# Tuning an antibody Fv against UPF0178 protein skT53_11550

The starting design was an antibody Fv modelled across a helix and the neighbouring strands and loops of UPF0178 protein skT53_11550, from Effusibacillus. All structures and binding outcomes here were predicted by computer, not measured.

Target sequence: MYIITIWVDADGCPRRVVETAKRLAAENQVRCWTVSNFHHQIEGEFHITVDDTSQSADLYILNRCQLGDLVITQDIGLAALVLGKKCRALGIYGQEYREDTIDLILEMREGAAKHRRAGGRTKGPKRRTEADDAAFETALDHILKNG

Starting design: VH: EVQLQESGPSLVKPSQTLSLTCSVTGDSISNKEWSWIRKFPGNKLEYMGYIFGEKVTIYHPSLKSRISITRDTSKNQYYLQLNSVTTEDTATYYCASQQLDVWGAGTTVTVSS VL: DIVLTQSPATLSVTPGDSVSLSCRASQSILRVLHWYQQKSHESPRLLIKYISQSLSGIPSRFSGSGSGTDFTLSINSVETEDFGMYFCQQDYNLPWTFGGGTKLEIK

The predicted pose of the binder on its target:
């Protein structure tokens, strides 16, 4: 089944991820919508600007996405919800979320958050690299060409 | 069962503002898209626009300068305002749900002196 | 704007006939094409979304096909309740647009 529409949760996506998603969608003749709050400077054709609450873009995407759509997001909670609607979900590092593993990923995040609340430390996020961009591009290209 | 019902004037004079209300029952209007569509004499349909949330609106470019779609979640209603109407705005106006799968009954508005 | 051109404008048939209604887009809209029925004195009713996905409760005699710029709604063995207007609609890109419609009428 071909990807019908790519939805980009642009509020948390690096500019390079958004640019790559638009380019690969065009090359594969797939519609790509970007969604952001009005604090982002993404304008133009195939873009939706939502209100400035932290969850508004997520809610808009969840409302619009349907069977056969791909959602690009760093929000694992949104990823879990769209998987429940039989959409696919791809992270900004090229990780495709799956129903059979998403609960474990959520549990790992909750464990790390609980550890920090108890005064422990977890390793903070690394600065994004060119390898991260390449991994994302490779994963998205594979999804669009192979379904 | 979701139901939509349009209400408002059936006659509006040229240059005035057309204001319509869509009342929604059977579902909350929060976090969904709600549309206005009109059907001209001669069976031509025009998608006028939609609202999602408080600020996300999409309007047909030909109407952009004179259309406003708003909502009131406490009344579970959303609204169409069309400024500076002419006889060419005579049509049957429909409200409709996100996927255009549930429509109101329609309300016919005539713009005439 | 993406223009959807429907043909024929009117199609006169006898109940039991099978018919095809055409919708052509002015540019590719991929698979983002939907079909509506509007009977006399009623509101439009969504029949099919994304070319061929029938809504719940739609009779199996209705089917859709096509891609890109050329789309077809087929009705196998037209019944008396099928007479009315049929519209195609795209929400591929803004503004969303409807076709001009095909009137299906009794011969």
């Amino acid at each position: 089944m071909y990807i019908i529409t790519i939805w980009v949760d642009a509020d948390g996506c690096p500019r390079r991820v958004v640019e790559t998603a638009k380019r690969l969608a065009a090359e594969n003749q797939v519609r790509c919508w970007t969604v952001s709050n009005f604090h982002h400077q993404i304008e133009g054709e195939f873009h939706i600007t939502v209100d400035d609450t932290s969850q508004s873009a997520d809610l808009y995407i969840l409302n619009r996405c349907q069977l056969g759509d791909l959602v690009i997001t760093q929000d694992i909670g949104l990823a879990a919800l769209v998987l429940g609607k039989k959409c696919r979900a791809l992270g900004i590092y090229g990780q495709e979320y799956r129903e059979d593993t998403i609960d474990l990923i959520l549990e790992m995040r909750e464990g790390a958050a609980k550890h920090r609340r108890a005064g422990g430390r977890t390793k903070g996020p690394k600065r994004r690299t060119e390898a991260d961009d390449a991994a994302f591009e490779t994963a998205l290209d594979h999804i669009l060409k192979n379904g | 069962e979701v139901q939509l019902q349009e209400s408002g004037p059936s006659l509006v004079k040229p240059s005035q503002t057309l204001s319509l209300t869509c009342s929604v029952t059977g579902d909350s209007i929060s976090n969904k898209e709600w549309s206005w569509i009109r059907k001209f004499p001669g069976n031509k349909l025009e998608y006028m626009g939609y609202i999602f949330g408080e600020k996300v609106t999409i309007y047909h470019p030909s109407l952009k300068s004179r259309i406003s779609i708003t909502r009131d979640t406490s009344k579970n209603q959303y609204y169409l305002q069309l400024n500076s109407v002419t006889t060419e705005d005579t049509a049957t106006y429909y409200c409709a749900s996100q996927q255009l799968d549930v429509w109101g009954a329609g309300t016919t508005v005539t713009v005439s002196s | 704007d993406i223009v959807l051109t429907q043909s024929p404008a009117t199609l006169s048939v006898t109940p039991g006939d099978s018919v095809s209604l055409s919708c052509r887009a002015s540019q590719s809209i991929l698979r983002v094409l939907h079909w509506y029925q509007q009977k006399s004195h009623e509101s439009p009713r969504l029949l099919i979304k994304y070319i061929s996905q029938s809504l719940s409760g739609i009779p199996s005699r209705f089917s859709g096909s096509g891609s890109g710029t050329d789309f077809t709604l087929s009705i196998n063995s037209v019944e008396t309740e099928d007479f009315g207007m049929y519209f195609c609609q795209q929400d591929y890109n803004l503004p969303w647009t409807f076709g001009g419609g095909t009137k299906l009428e009794i011969k």

Numbering runs sequentially along each chain, and binder residues are labelled VH or VL.

VH covered the helix, with VH Phe52 against target Leu59, Tyr60 and Asn63, and VH Glu33 salt-bridged to target Arg64. VL gathered around target Arg31 and Trp33 on a strand and reached the nearby loops.

## Round 1: VH F52P + VL L30I

This variant showed reduced predicted binding. VH Phe52 had rested on the helix and VL Leu30 on target Gln29 and Val30. Losing the aromatic ring may have hurt, but the variant could not be placed reliably enough to tell.

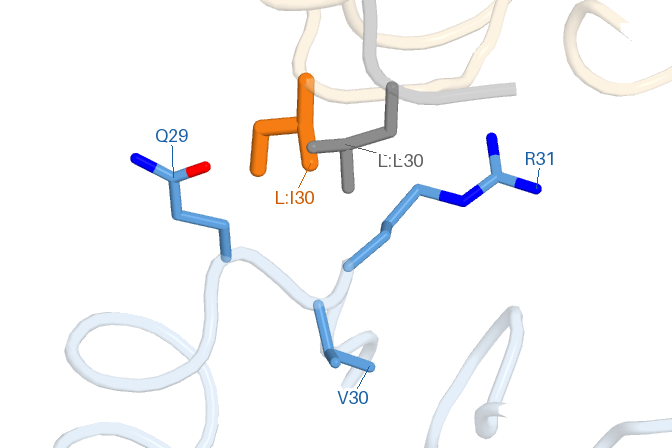
VL L30I beside target Gln29, Val30 and Arg31, with the old side chain gray, the new one orange and target residues blue. Here and below, any dashes link polar atoms that lie close in one sampled model; some don't hold up in repeat predictions, and the text doesn't count them.

## Round 2: VH F52Y + VL L30F

The variant was predicted to engage the target less strongly than the working design. Both substitutions added bulk where the original side chains already touched the target. Crowding is plausible, though no dependable pose emerged to confirm it.

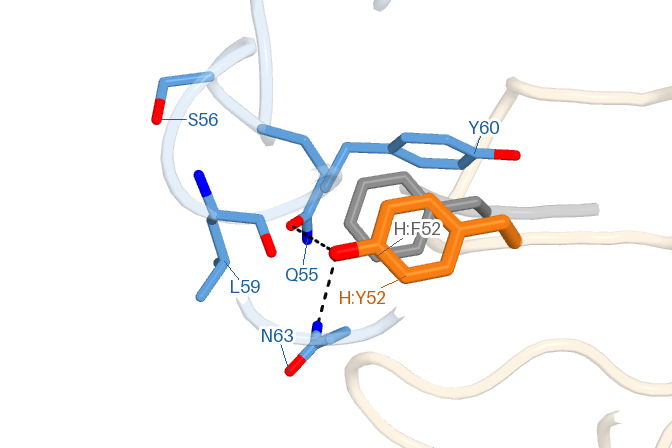
VH F52Y with target Leu59, Tyr60 and Asn63.

## Round 3: VH Y50R + VH V56F + VL V32A

This trio performed worse than the working design in the predictions. Originally, VH Tyr50 hydrogen-bonded to target Tyr60, VH Val56 touched target Val50, and VL Val32 lay against target Arg31. The new arrangement was uncertain, leaving the cause open.

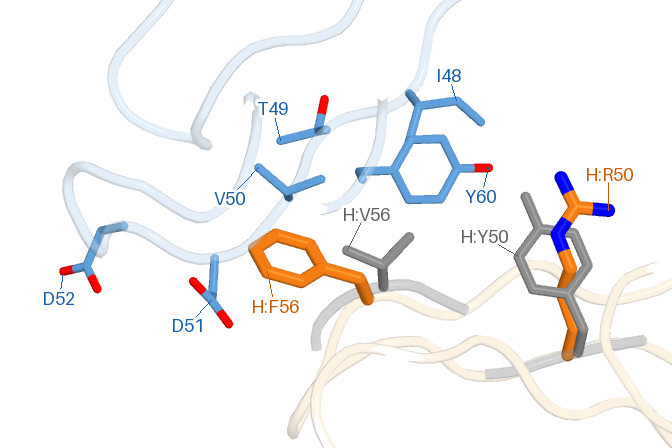
VH V56F and Y50R, overlaid on the earlier pose, near target Val50 and Tyr60.

## Round 4: VH E33Y + VL Y92W

Set against the working design, this variant was predicted to bind more weakly. Larger side chains replaced VH Glu33, beside target Tyr60 and Arg64, and VL Tyr92, against target Arg31 and Phe46. They may have fitted poorly, but there was no trustworthy pose to inspect.

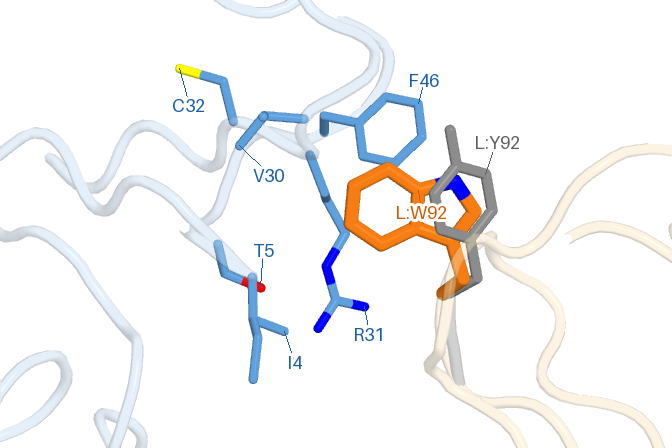
VL Y92W, overlaid on the earlier pose, near target Arg31 and Phe46.

## Round 5: VL R31F + VL W96M

With these substitutions in place, predicted binding fell. VL Arg31 had no steady partner, whereas VL Trp96 leaned on target Trp33. Losing that aromatic pairing is a possible cause, although the variant's placement was unresolved.

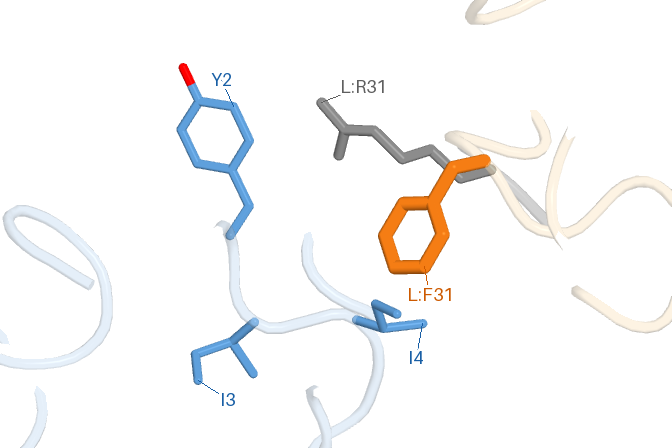
VL R31F, overlaid on the earlier pose, near target Tyr2, Ile3 and Ile4.

## Round 6: VL L30V + VL V32K + VL W96F

This variant showed reduced binding in the model. The original residues had touched target Gln29, Val30, Arg31 and Trp33, and their replacements could not be located with confidence. VL Lys32 might have been repelled by target Arg31. The starting sequence remained the working design.

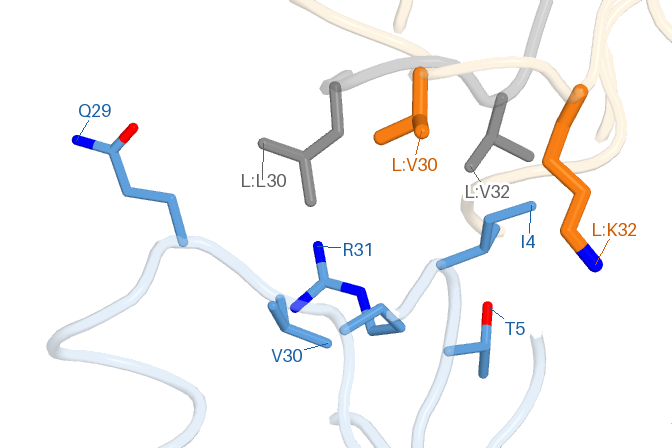
VL L30V and V32K with target Gln29, Val30 and Arg31.

## Round 7: VL V32I + VL L94M

The variant was predicted to engage the target more strongly, and it became the working design. VL Ile32 kept valine's contact with target Arg31, while VL Met94 lacked leucine's steady contact with target Trp33. Isoleucine's extra carbon may have fitted the arginine's nonpolar stem better, though neither substitution was tested alone.

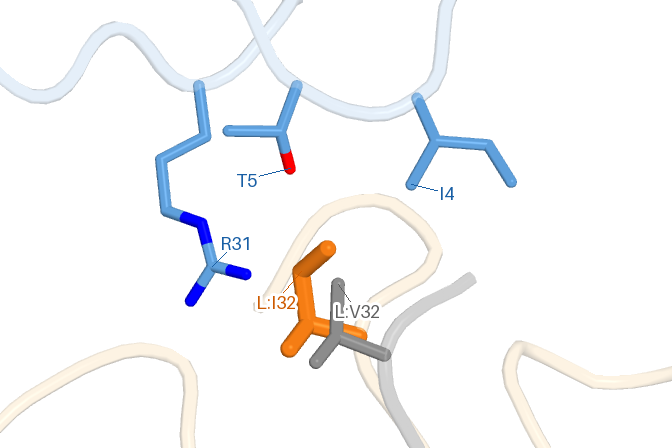
VL V32I with target Ile4, Thr5 and Arg31.

## Round 8: VH G53E + VL P95H

In the predictions, this pair performed far better than the working design and was carried forward. VH Gly53 had only grazed target Asp51, and VL Pro95 had no steady contact. Neither replacement found a steady partner, but VL Met94 now settled against target Trp33. Direct contacts do not explain so large a gain; a change in loop shape might.

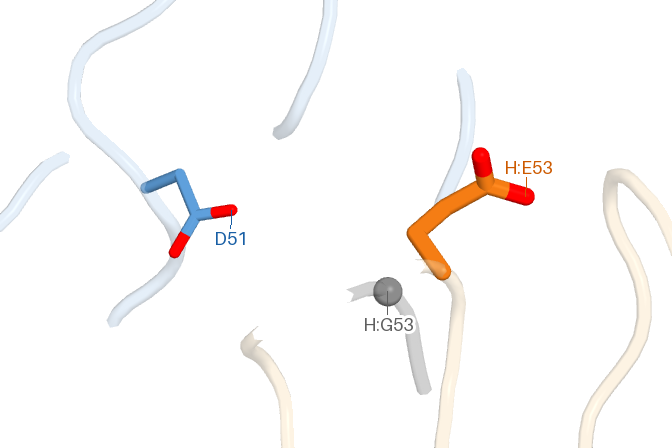
VH G53E with target Asp51.

## Round 9: VH Y50E + VL M94L

The variant and the working design were predicted to bind about the same, so the pair was not kept. VH Glu50 only brushed target Tyr60, suggesting that tyrosine's hydrogen bond was dispensable. VL Leu94 retained the contact with target Trp33 but lacked methionine's contact with target Glu45.

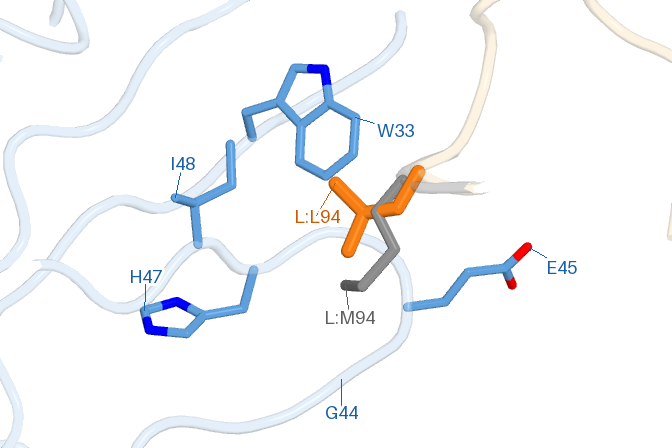
VL M94L with target Trp33 and Glu45.

## Round 10: VL Y50S + VL Y92L

With this pair in place, predicted binding fell sharply. VL Ser50 still touched target Ile4 but lost tyrosine's packing and hydrogen bond with target Gln66. VL Leu92 kept the backbone hydrogen bond to target Arg31 and still touched both it and target Phe46, though perhaps less snugly than a flat ring. A new salt bridge from VL Asp91 to target Arg31 did not make up the difference.

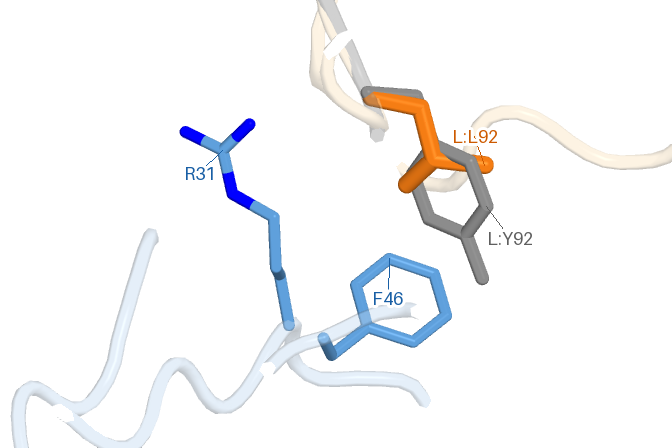
VL Y92L with target Arg31 and Phe46.

## Round 11: VH Q98T + VL Y50V

This variant showed essentially unchanged predicted binding and was set aside. VH Thr98 lost glutamine's hydrogen bonds to target Asn63, and VL Val50 kept target Ile4 but let go of target Gln66. That tolerance hints that VL Y92L drove the previous round's drop, although serine and valine need not behave alike at VL 50.

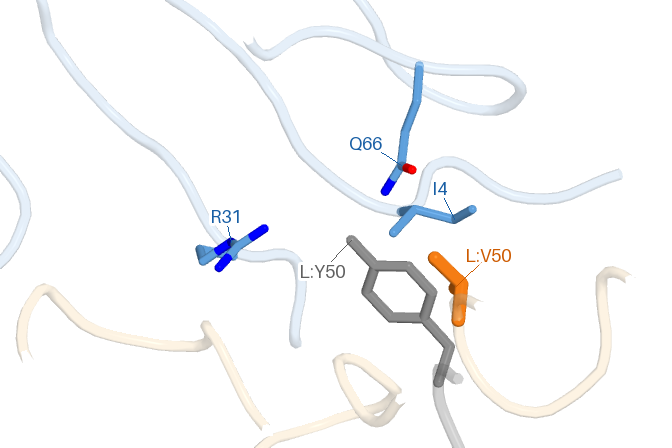
VL Y50V with target Ile4, Arg31 and Gln66.

## Round 12: VH K32D + VH I58A

The variant was predicted to engage the target about as strongly as the working design, which stayed in place. VH 32 skimmed target Asn63 with either charge, and VH 58 by now had no steady contact as either residue. Elsewhere, VL Met94 picked up target Ile48, VH Glu33 lost its hydrogen bond to target Tyr60, and VH Lys55 left target Asp51.

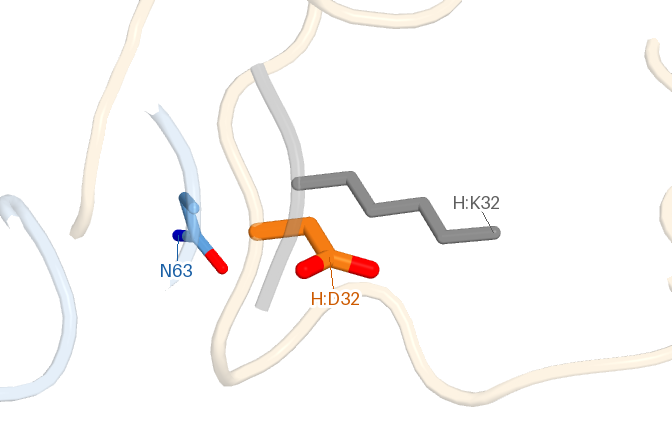
VH K32D with target Asn63.

## Round 13: VL L30K + VL N93D

This pair performed far worse than the working design in the model. VL Leu30 had covered target Gln29, Val30 and Arg31, but lysine reached only the first. VL Asn93 had hydrogen-bonded to target Glu45 and rested against target Phe46. Aspartate lost both interactions and put a negative charge beside that glutamate. Repulsion and lost packing probably both contributed.

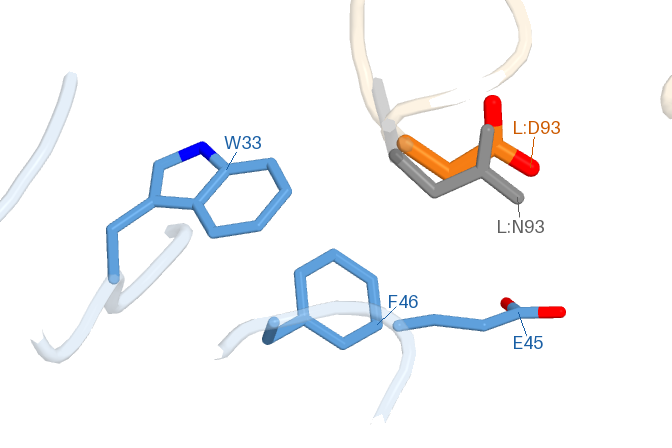
VL N93D with target Trp33, Glu45 and Phe46.

## Round 14: VL L30I + VL I32T

Compared with the working design, this variant was predicted to bind more weakly. VL Ile30 held on to target Val30 and Arg31 but lost target Gln29. VL Thr32 still touched target Arg31, though with a smaller, more polar side chain. This patch appears sensitive to shape and nonpolar surface.

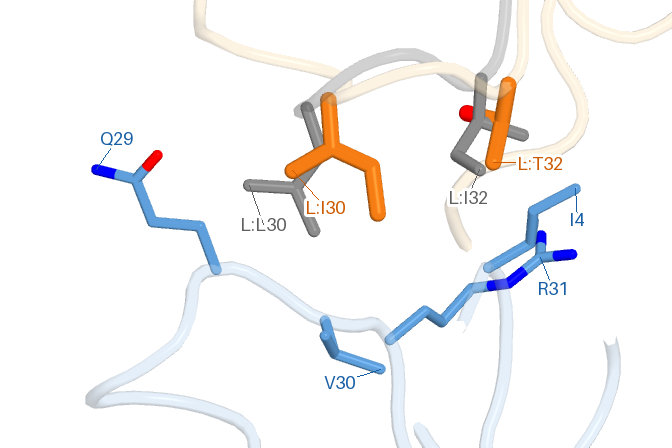
VL L30I and I32T with target Gln29, Val30 and Arg31.

## Round 15: VH E33G + VH Y50E + VH K55R

With these three in place, predicted binding rose, and the variant became the working design. VH Gly33 gave up the salt bridge to target Arg64, and both it and VH Glu50 lost hydrogen bonds to target Tyr60. However, VH Arg55 formed a salt bridge with target Asp51, which lysine had merely touched, and VH Gln99 gained a hydrogen bond to the backbone of target Asn63. These gains may have outweighed the losses, but no single substitution can take the credit.

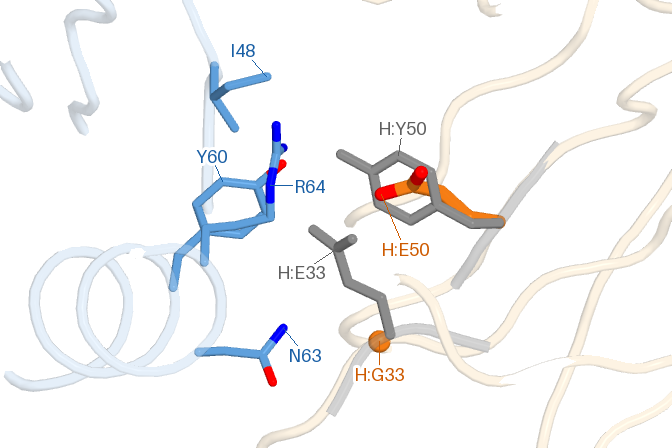
VH E33G and Y50E with target Tyr60, Asn63 and Arg64.

## Round 16: VH F52G + VL N93D

This variant showed greatly reduced predicted binding and was dropped. Where VH Phe52 had spanned target Leu59, Tyr60 and Asn63, glycine scarcely reached the last of them. VL Asp93 again lost the contacts with target Glu45 and Phe46. The Fv shifted, perhaps because both chains had lost an anchor, and new contacts, including a salt bridge from VH Glu50 to target Arg64, did not compensate.

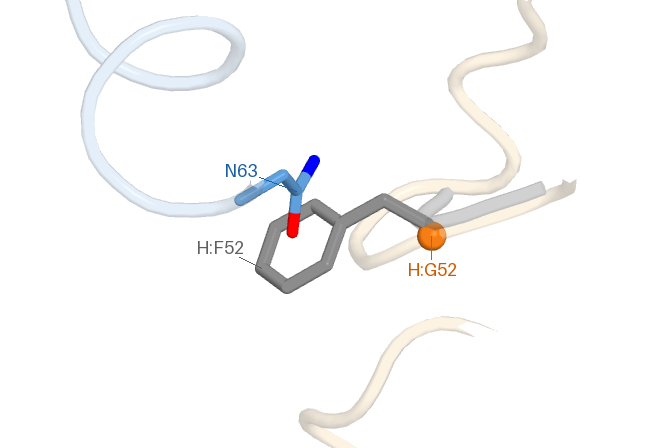
VH F52G near target Asn63, with the earlier binder overlaid on the new pose.

## The resulting design

The best design came from round 15, with a confidently modelled interface and far better predicted binding than the start. It carried VH E33G + Y50E + G53E + K55R and VL V32I + L94M + P95H.

Final design: VH: EVQLQESGPSLVKPSQTLSLTCSVTGDSISNKGWSWIRKFPGNKLEYMGEIFEERVTIYHPSLKSRISITRDTSKNQYYLQLNSVTTEDTATYYCASQQLDVWGAGTTVTVSS VL: DIVLTQSPATLSVTPGDSVSLSCRASQSILRILHWYQQKSHESPRLLIKYISQSLSGIPSRFSGSGSGTDFTLSINSVETEDFGMYFCQQDYNMHWTFGGGTKLEIK

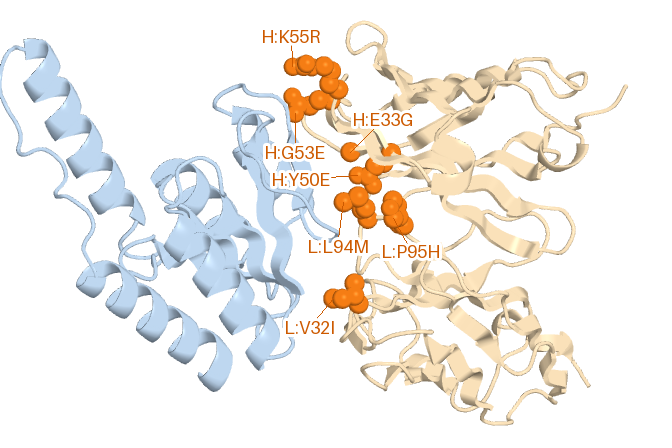
The whole final complex, with the target pale blue, the binder pale orange and side chains that differ from the start as orange spheres.

## What this target wants

Because substitutions always came in groups, preferences at single positions are inferences.

On the target helix, the predictions favored phenylalanine at VH 52, with VH Gln99 hydrogen-bonding nearby and VH Arg55 pairing with target Asp51. VH Glu53 and VL His95 are worth keeping together, since they brought the largest predicted gain. Its cause stayed unclear: VH Glu53 eventually hydrogen-bonded to target Ser56, but also sat near the like-charged target Asp51.

Around target Arg31, the predictions favored nonpolar and aromatic packing from VL Leu30, Ile32 and Tyr92. They also favored neutral, hydrogen-bonding VL Asn93 beside target Glu45, and accepted either methionine or leucine at VL 94 against target Trp33. The original polar contacts of VH 33, VH 50, VH 98 and VL 50 looked more negotiable.

The predictions argued against replacing VH Phe52, VL Leu30 or VL Tyr92, even with similar residues. They also disfavored a small, polar or positive side chain at VL 32, and a negative charge at VL 93.